Student: The target is a UDP-glycosyltransferase domain-containing protein from fabids: MWVACMSSSKKPRWIQWLDKKLEEKCSVLYVAFGSQAEISNEQLQEIGKGLEESMVNFLWVIRKNEWGLPEGFEERVGNRGIVVREWVDQREILMHESVEGFLSHCGWNSVLESICAGVPILAWPMMAEQHLNARMVEEEIKVGLRVETCNGSVRGFVKWEGLRKTVKELMEGEKGREGRKKVMELANMAKNAMQEGGSSWSTLNLLLQETK

The starting binder is this nanobody: QVQLVESGGGSVQAGGSLRLSCAASGYILHLNKMGWFRQAPGKEREGVAALNILKGSTYYADSVKGRFTVSLDNAKNTVYLQMNSLKPEDTALYYCAAKEVKRRPSISAEDMTYWGQGTQVTVSA

Predicted complex (target, then binder):
């Protein structure tokens, strides 16, 4: 049904929102955790509070069955944030000029898409292979950093204070600046290698596997 | 560590065309945007045209839209400015500039990290 409503050639409302942010010269944090992870209402409360208190602009993709946003949240953030429950073309969002950070669960495809788009990553792994991807992101190729969990637990709860801190570090801080430079270098390397015959996706995947 | 070398400047009659080139060399993998600025005598330097290297987006000053086209040859790491329908008001020293990625998507002169030495464009009436 939602796809049928999009049979027209008009831009999705969240792309129009990003266009406006670009005109305002604003940076946007893209927030998405994939379709497989279930996020508790309590965790959604903390994410919402963290984004609200960070004062960054954000585009947050939420699953249709996730209803635990803080009361009045969307009204309080106003034009600074947009909540999207529809299906989104993640590559289109990441390639948008205003998107300059990605808060991600670090599924491999999401990591590759972000790197190819030159967007640094705030890693929030939730499943086993995602923890390895997050380590690579932060420690090996240094294209981002990880969220802070309660008590330092790998699978721990993320409080709004820790989220606010790491979002601001990604978007405004020194580790974010370093990650942004590194991810741009990798993106351009992948793009240049495509001129030799291959997709940026395939080339980057091979290069990253070789860094092990 | 990045060098920008402009070429293609010169003198032309109003209504004519010129094509500027800017070849980039050195450590260029961290560049985000490249573009052209100009400064006429007694005026502030202004942005003319720019592009996003990775994403391909282009930006133009209102005064040159429809007349100027910026493009990139990735194989040569060269940015071009095709200037058509030139006017005497386009007379200026034209600079190539490049910026590293920054937190804000801005192309003002203050954001540029590297500059060329400039090439003169003179348009006579």
């Amino acid at each position: 049904m939602w796809v049928a409503c999009m049979s027209s050639s008009k831009k999705p409302r969240w792309i129009q929102w990003l266009d406006k942010k670009l005109e305002e010269k604003c940076s946007v944090l893209y927030v998405a955790f994939g379709s497989q992870a279930e996020i508790s209402n309590e965790q959604l409360q903390e994410i919402g509070k963290g984004l609200e208190e960070s004062m960054v602009n954000f585009l947050w993709v939420i699953r249709k069955n996730e209803w635990g946003l803080p009361e009045g949240f969307e009204e309080r953030v106003g034009n600074r944030g947009i909540v999207v429950r529809e299906w989104v073309d993640q590559r289109e969002i990441l390639m948008h000029e205003s998107v300059e950070g990605f808060l991600s669960h670090c599924g491999w495809n999401s990591v590759l898409e972000s790197i190819c788009a030159g967007v640094p990553i705030l890693a929030w792994p939730m499943m086993a292979e995602q923890h390895l991807n997050a380590r690579m992101v932060e420690e090996e190729i240094k294209v981002g950093l990880r969220v802070e969990t309660c008590n330092g637990s790998v699978r721990g709860f993320v409080k709004w204070e820790g989220l606010r801190k790491t979002v601001k570090e990604l978007m405004e801080g020194e580790k974010g600046r370093e990650g942004r430079k590194k991810v741009m270098e990798l993106a351009n390397m992948a793009k240049n290698a495509m001129q030799e015959g291959g997709s940026s996706w395939s080339t980057l995947n091979l290069l990253l596997q070789e860094t092990k | 560590q990045v060098q920008l070398v402009e070429s293609g400047g010169g003198s032309v009659q109003a209504g004519g065309s010129l094509r500027l080139s800017c070849a980039a060399s050195g450590y260029i993998l961290h560049l985000n945007k490249m573009g052209w600025f100009r400064q006429a005598p007694g005026k502030e330097r202004e942005g003319v045209a720019a592009l996003n290297i990775l994403k391909g987006s282009t930006y133009y000053a209102d005064s040159v839209k429809g007349r100027f086209t910026v493009s990139l040859d990735n194989a040569k790491n060269t940015v071009y400015l095709q200037m058509n329908s030139l006017k005497p008001e386009d007379t200026a020293l034209y600079y190539c500039a490049a910026k590293e990625v920054k937190r804000r998507p801005s192309i003002s002169a203050e954001d540029m990290t590297y500059w060329g030495q400039g090439t003169q464009v003179t348009v006579s009436a």

Where do they meet?

Tutor: Mostly on target helices and loops. With each chain numbered sequentially, the binder's CDR1 lies against target E185 and N188, CDR2 reaches E97, A117 and K191, and CDR3 spans K25, E100 and R180. All structures and mutation effects here are inferred from computational predictions, not measured.

Student: Should I expect H to T at binder position 30 to boost binding?

Tutor: Yes, a boost is predicted, and the mutation is kept. This CDR1 residue trades packing against target K181 for E185, where the smaller threonine may fit better.

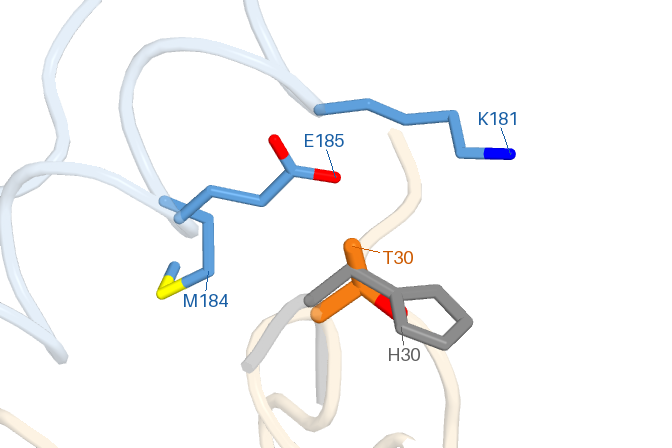
H to T at position 30 near target K181, M184 and E185, with the old side chain gray, the new orange and target residues blue. Each close-up shows one of several predicted models, with close polar atoms joined by dashes; only those that persist from model to model count as bonds in the text.

Student: Can the variant with L to G at position 29 and P to L at 105 out-bind the best design so far?

Tutor: No, it is predicted to fall short. Glycine keeps the backbone hydrogen bond to target N188 but loses packing against E185 and M189. Leucine 105 retains target K25 but loses L22 and C26. Either mutation could be responsible.

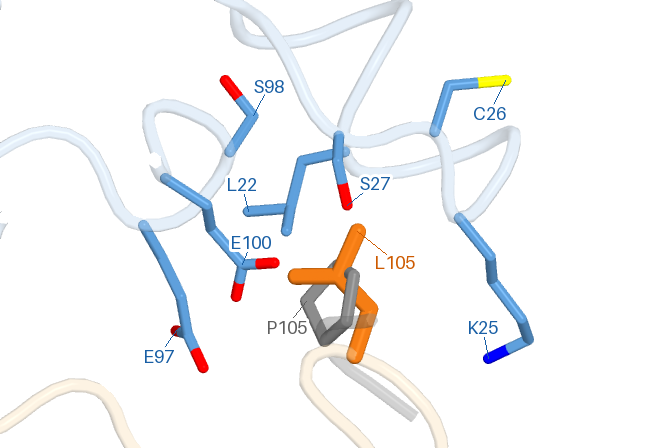
P to L at position 105, beside target L22, K25 and C26.

Student: Does V to G at position 101 make the association less stable?

Tutor: No, modelled stability is about the same, and valine stays. Glycine gives up packing against target R180, K181 and M184, but the binder shifts, and new contacts with target M184 and N188 may compensate.

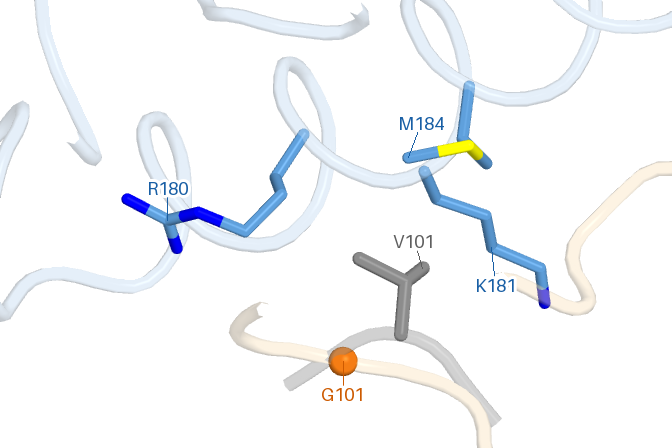
V to G at position 101, beside target R180, K181 and M184.

Student: Should K to M at position 55 be avoided?

Tutor: Yes, predicted binding drops. Lysine donates hydrogen bonds to the target backbone at L94 and H96. Methionine rests against target M95 and A117 but has no amino group to make those bonds, which probably explains the decline.

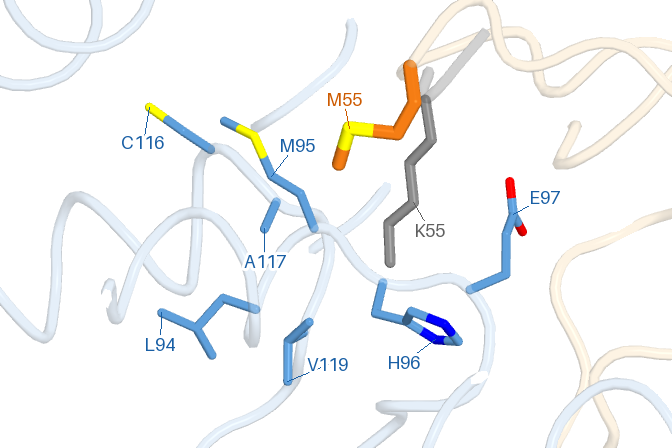
K to M at position 55, with target L94, M95, H96 and A117.

Student: How do L to P at position 54 and T to V at 58 change affinity?

Tutor: They are expected to lower it. Position 54 exchanges target A117, A187 and K191 for M184, and binder I53 loses its backbone hydrogen bond to target K191. Position 58 only grazes the target either way. Proline may distort CDR2, though its effect isn't isolated.

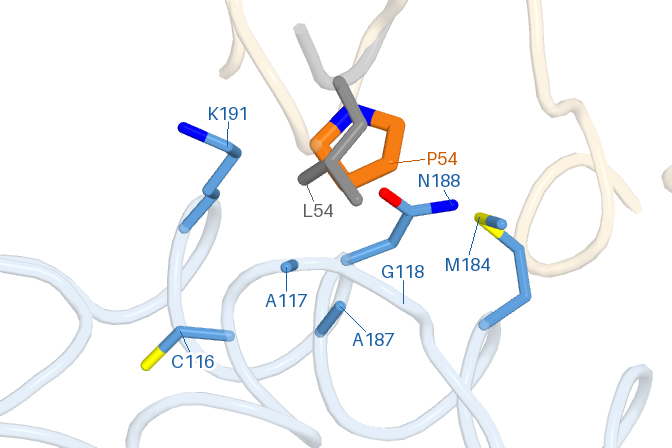
L to P at position 54, among target A117, M184, A187 and K191.

Student: Should I expect a boost from L to T at position 29?

Tutor: No, expect a decline. Like glycine, threonine keeps the backbone bond to target N188 but loses E185 and M189. Binder Y27 also stops packing against target E185. Leucine's longer, nonpolar side chain seems useful here.

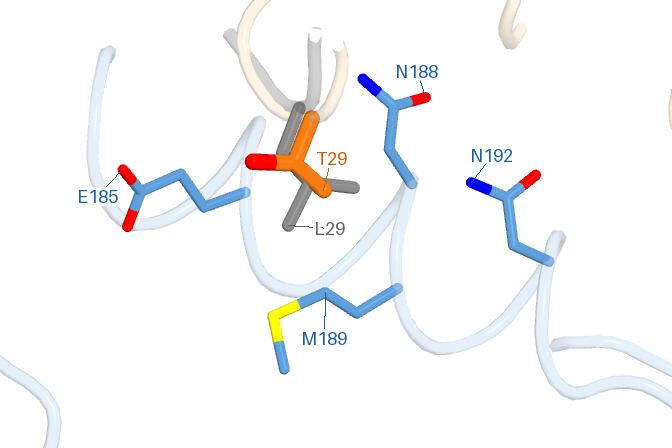
L to T at position 29, near target E185, N188 and M189.

Student: Can L to S at position 54, with S to N at 108, beat the best design so far?

Tutor: No, predicted binding falls far short. Serine hydrogen-bonds to the target's A117 backbone but gives up leucine's packing, while asparagine 108 merely brushes target K25. The new bond is probably a poor substitute for hydrophobic contact.

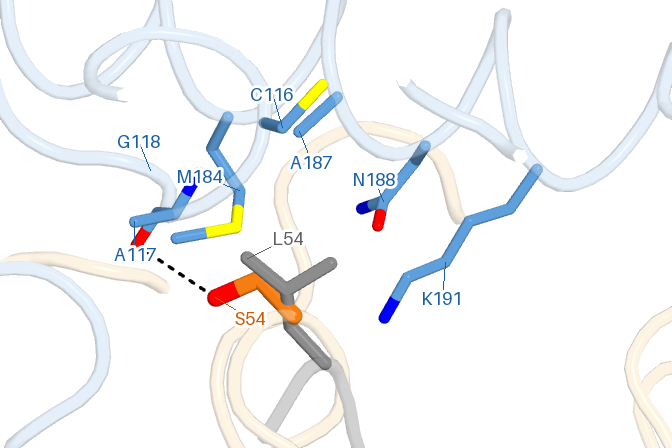
L to S at position 54, among target A117, A187 and K191.

Student: Does N to S at position 32 destabilize the association?

Tutor: No, the modelled association becomes more stable, so serine carries forward. Both residues only skim target M184. Elsewhere, binder N74 gains packing against target K191, while contacts with target W2 disappear. These changes don't clearly explain the gain.

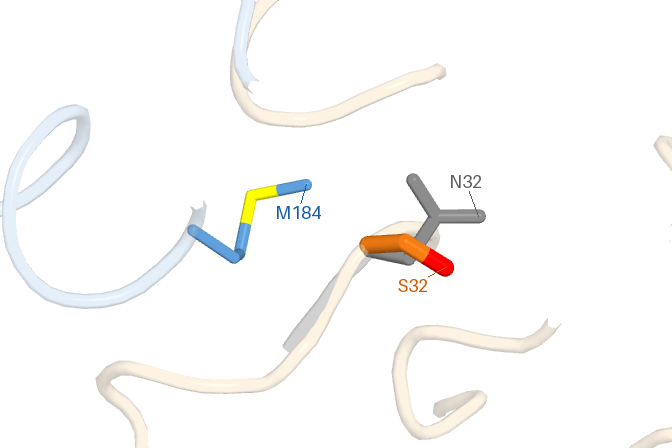
N to S at position 32, beside target M184.

Student: Should Y to E at position 27 with L to T at 31 be avoided?

Tutor: Yes, computed binding drops sharply. Tyrosine's hydrogen bond and packing with target E185 vanish, and glutamate may be repelled by that acidic residue. Binder T30 loses its packing there too, while position 31 stays marginal.

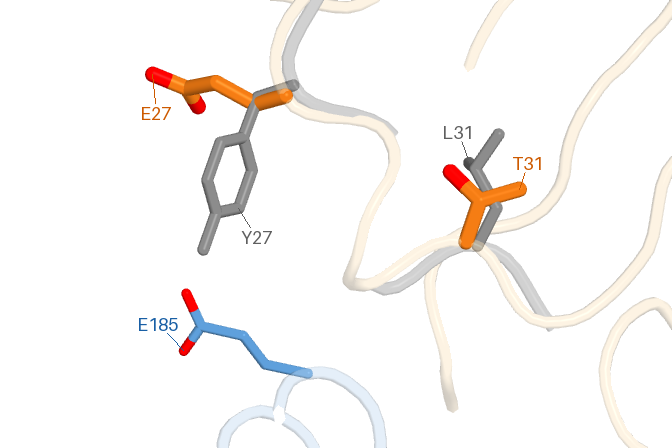
Y to E at position 27 and L to T at 31, with target E185.

Student: How do S to D at position 32 and R to P at 104 change affinity?

Tutor: They probably leave it unchanged, by prediction, and neither is kept. Position 32 still skims target M184. Proline loses arginine's backbone hydrogen bonds to target S27 and E100, but new bonds from binder L54 and R103 may offset that.

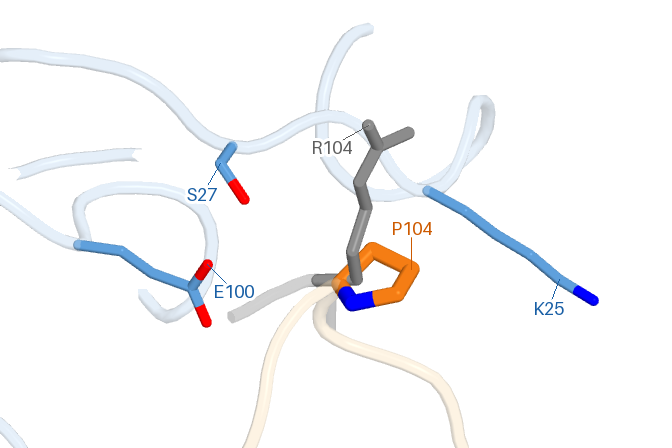
R to P at position 104, near target K25, S27 and E100.

Student: Should I expect T to G at position 30 plus P to L at 105 to help?

Tutor: No, expect a large decline. Glycine loses packing against target E185, and leucine again loses target L22 and C26, though it reaches E100. Binder R103 also approaches target R177, a potentially repulsive pairing.

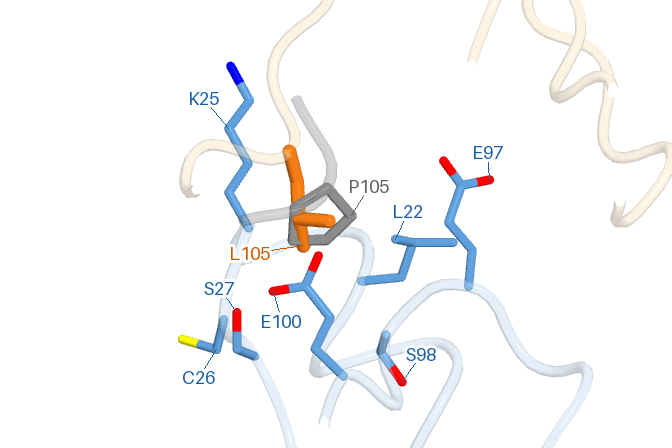
P to L at position 105, with target L22, K25, C26 and E100.

Student: Can the variant with L to V at position 31 and S to T at 106 out-bind the best design so far?

Tutor: Yes, it is predicted to, and both mutations are kept. Threonine settles against target K25, which serine only brushes, perhaps thanks to its extra methyl group. Position 31 still grazes target M184 and N188. Neither mutation can be credited alone.

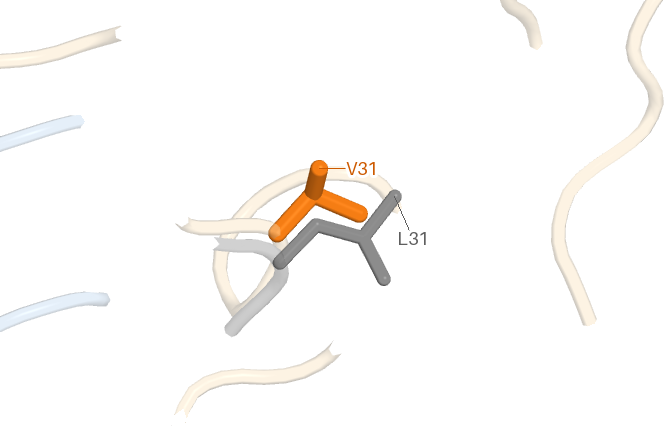
L to V at position 31, with no target residue close enough to draw.

Student: Does K to Y at position 55 make the association less stable?

Tutor: Yes, far less stable in the prediction. Lysine now bonds to the target backbone at L94, H96 and V99. A bulky ring may not fit there, but this variant's placement is too uncertain to describe its contacts.

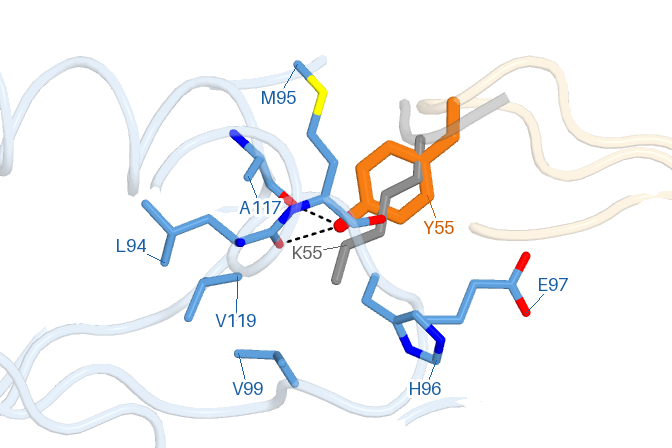
K to Y at position 55, with target L94, H96 and V99.

Student: Should R to I at position 104 be avoided?

Tutor: Yes, predicted binding drops steeply. The backbone bond to target E100 goes, and binder P105 slips off target K25. Branched isoleucine may reshape the loop. Lost charge alone seems insufficient, since the variant with proline here ties.

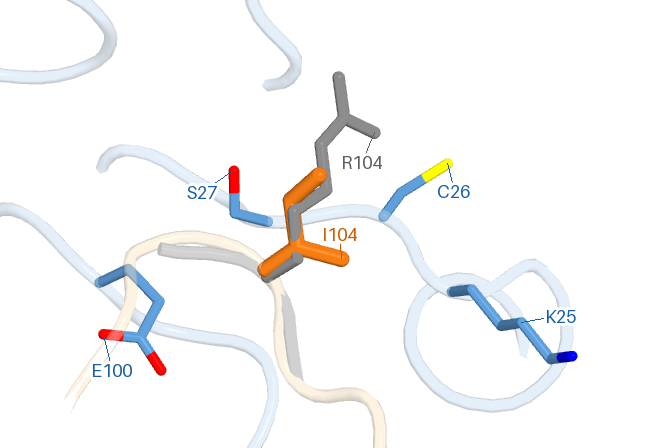
R to I at position 104, near target K25 and E100.

Student: How does K to Y at position 102, together with R to I at 104, change affinity?

Tutor: It is expected to lower it greatly. Position 102 has only glancing contacts either way. The bond to target E100 is again missing, and binder P105 loses target K25 and C26, so tyrosine offers no apparent rescue.

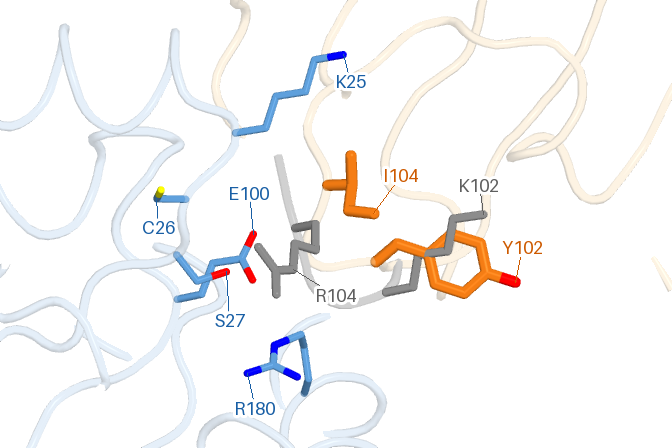
K to Y at position 102 and R to I at 104, near target K25, E100 and R180.

Student: Should I expect V to G at position 101 to boost binding in the current design?

Tutor: No, expect a large decline. Packing against target R180, K181 and M184 disappears, and binder K33 loses its salt bridge to target E97, despite new contacts from binder K102 and R103. Given the earlier tie, this mutation's effect seems to depend on the surrounding sequence.

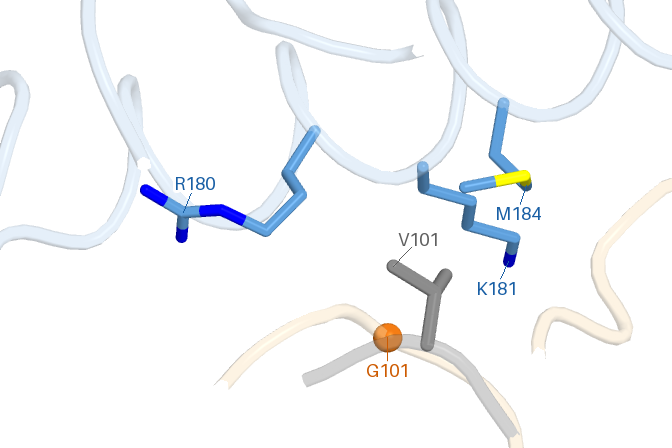
V to G at position 101, with target R180, K181 and M184.

Student: Can P to D at position 105 out-bind the best design so far?

Tutor: No, it falls far short in the prediction. Aspartate gives up proline's packing against target L22, K25 and C26 and puts a negative charge near target E97, probably adding repulsion.

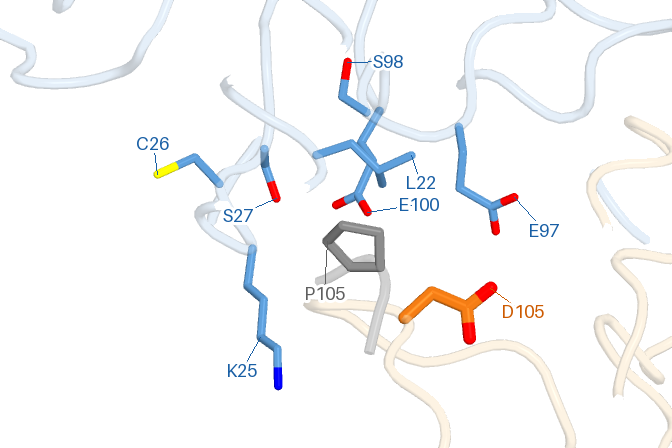
P to D at position 105, beside target L22, K25, C26 and E97.

Student: Which design is best overall?

Tutor: The one combining H to T at position 30, L to V at 31, N to S at 32 and S to T at 106. It is predicted to bind far better than the start, with a confidently modelled interface: QVQLVESGGGSVQAGGSLRLSCAASGYILTVSKMGWFRQAPGKEREGVAALNILKGSTYYADSVKGRFTVSLDNAKNTVYLQMNSLKPEDTALYYCAAKEVKRRPTISAEDMTYWGQGTQVTVSA

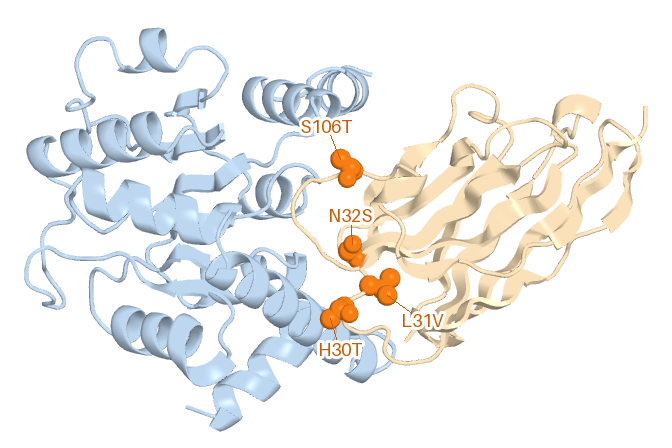
The final complex, with the target pale blue, the binder pale orange and mutated side chains as orange spheres.

Student: What does this target want from a binder?

Tutor: The predictions favor nonpolar packing from binder L29, L54, V101 and P105, lysine at 55 to bond with the target backbone, and Y27 and T30 against target E185. They also favor serine at 32, V31 paired with T106, and retaining R104, whose backbone reaches target E100. The evidence for Y27 and L54 comes only from paired mutations. Binder K33, N52, S57 and Y59 supply polar partners for target E97, though no variant tests them.

The predictions argue against shrinking the packing residues, replacing K55 or P105, putting isoleucine at 104, or placing acidic side chains beside target E97 or E185.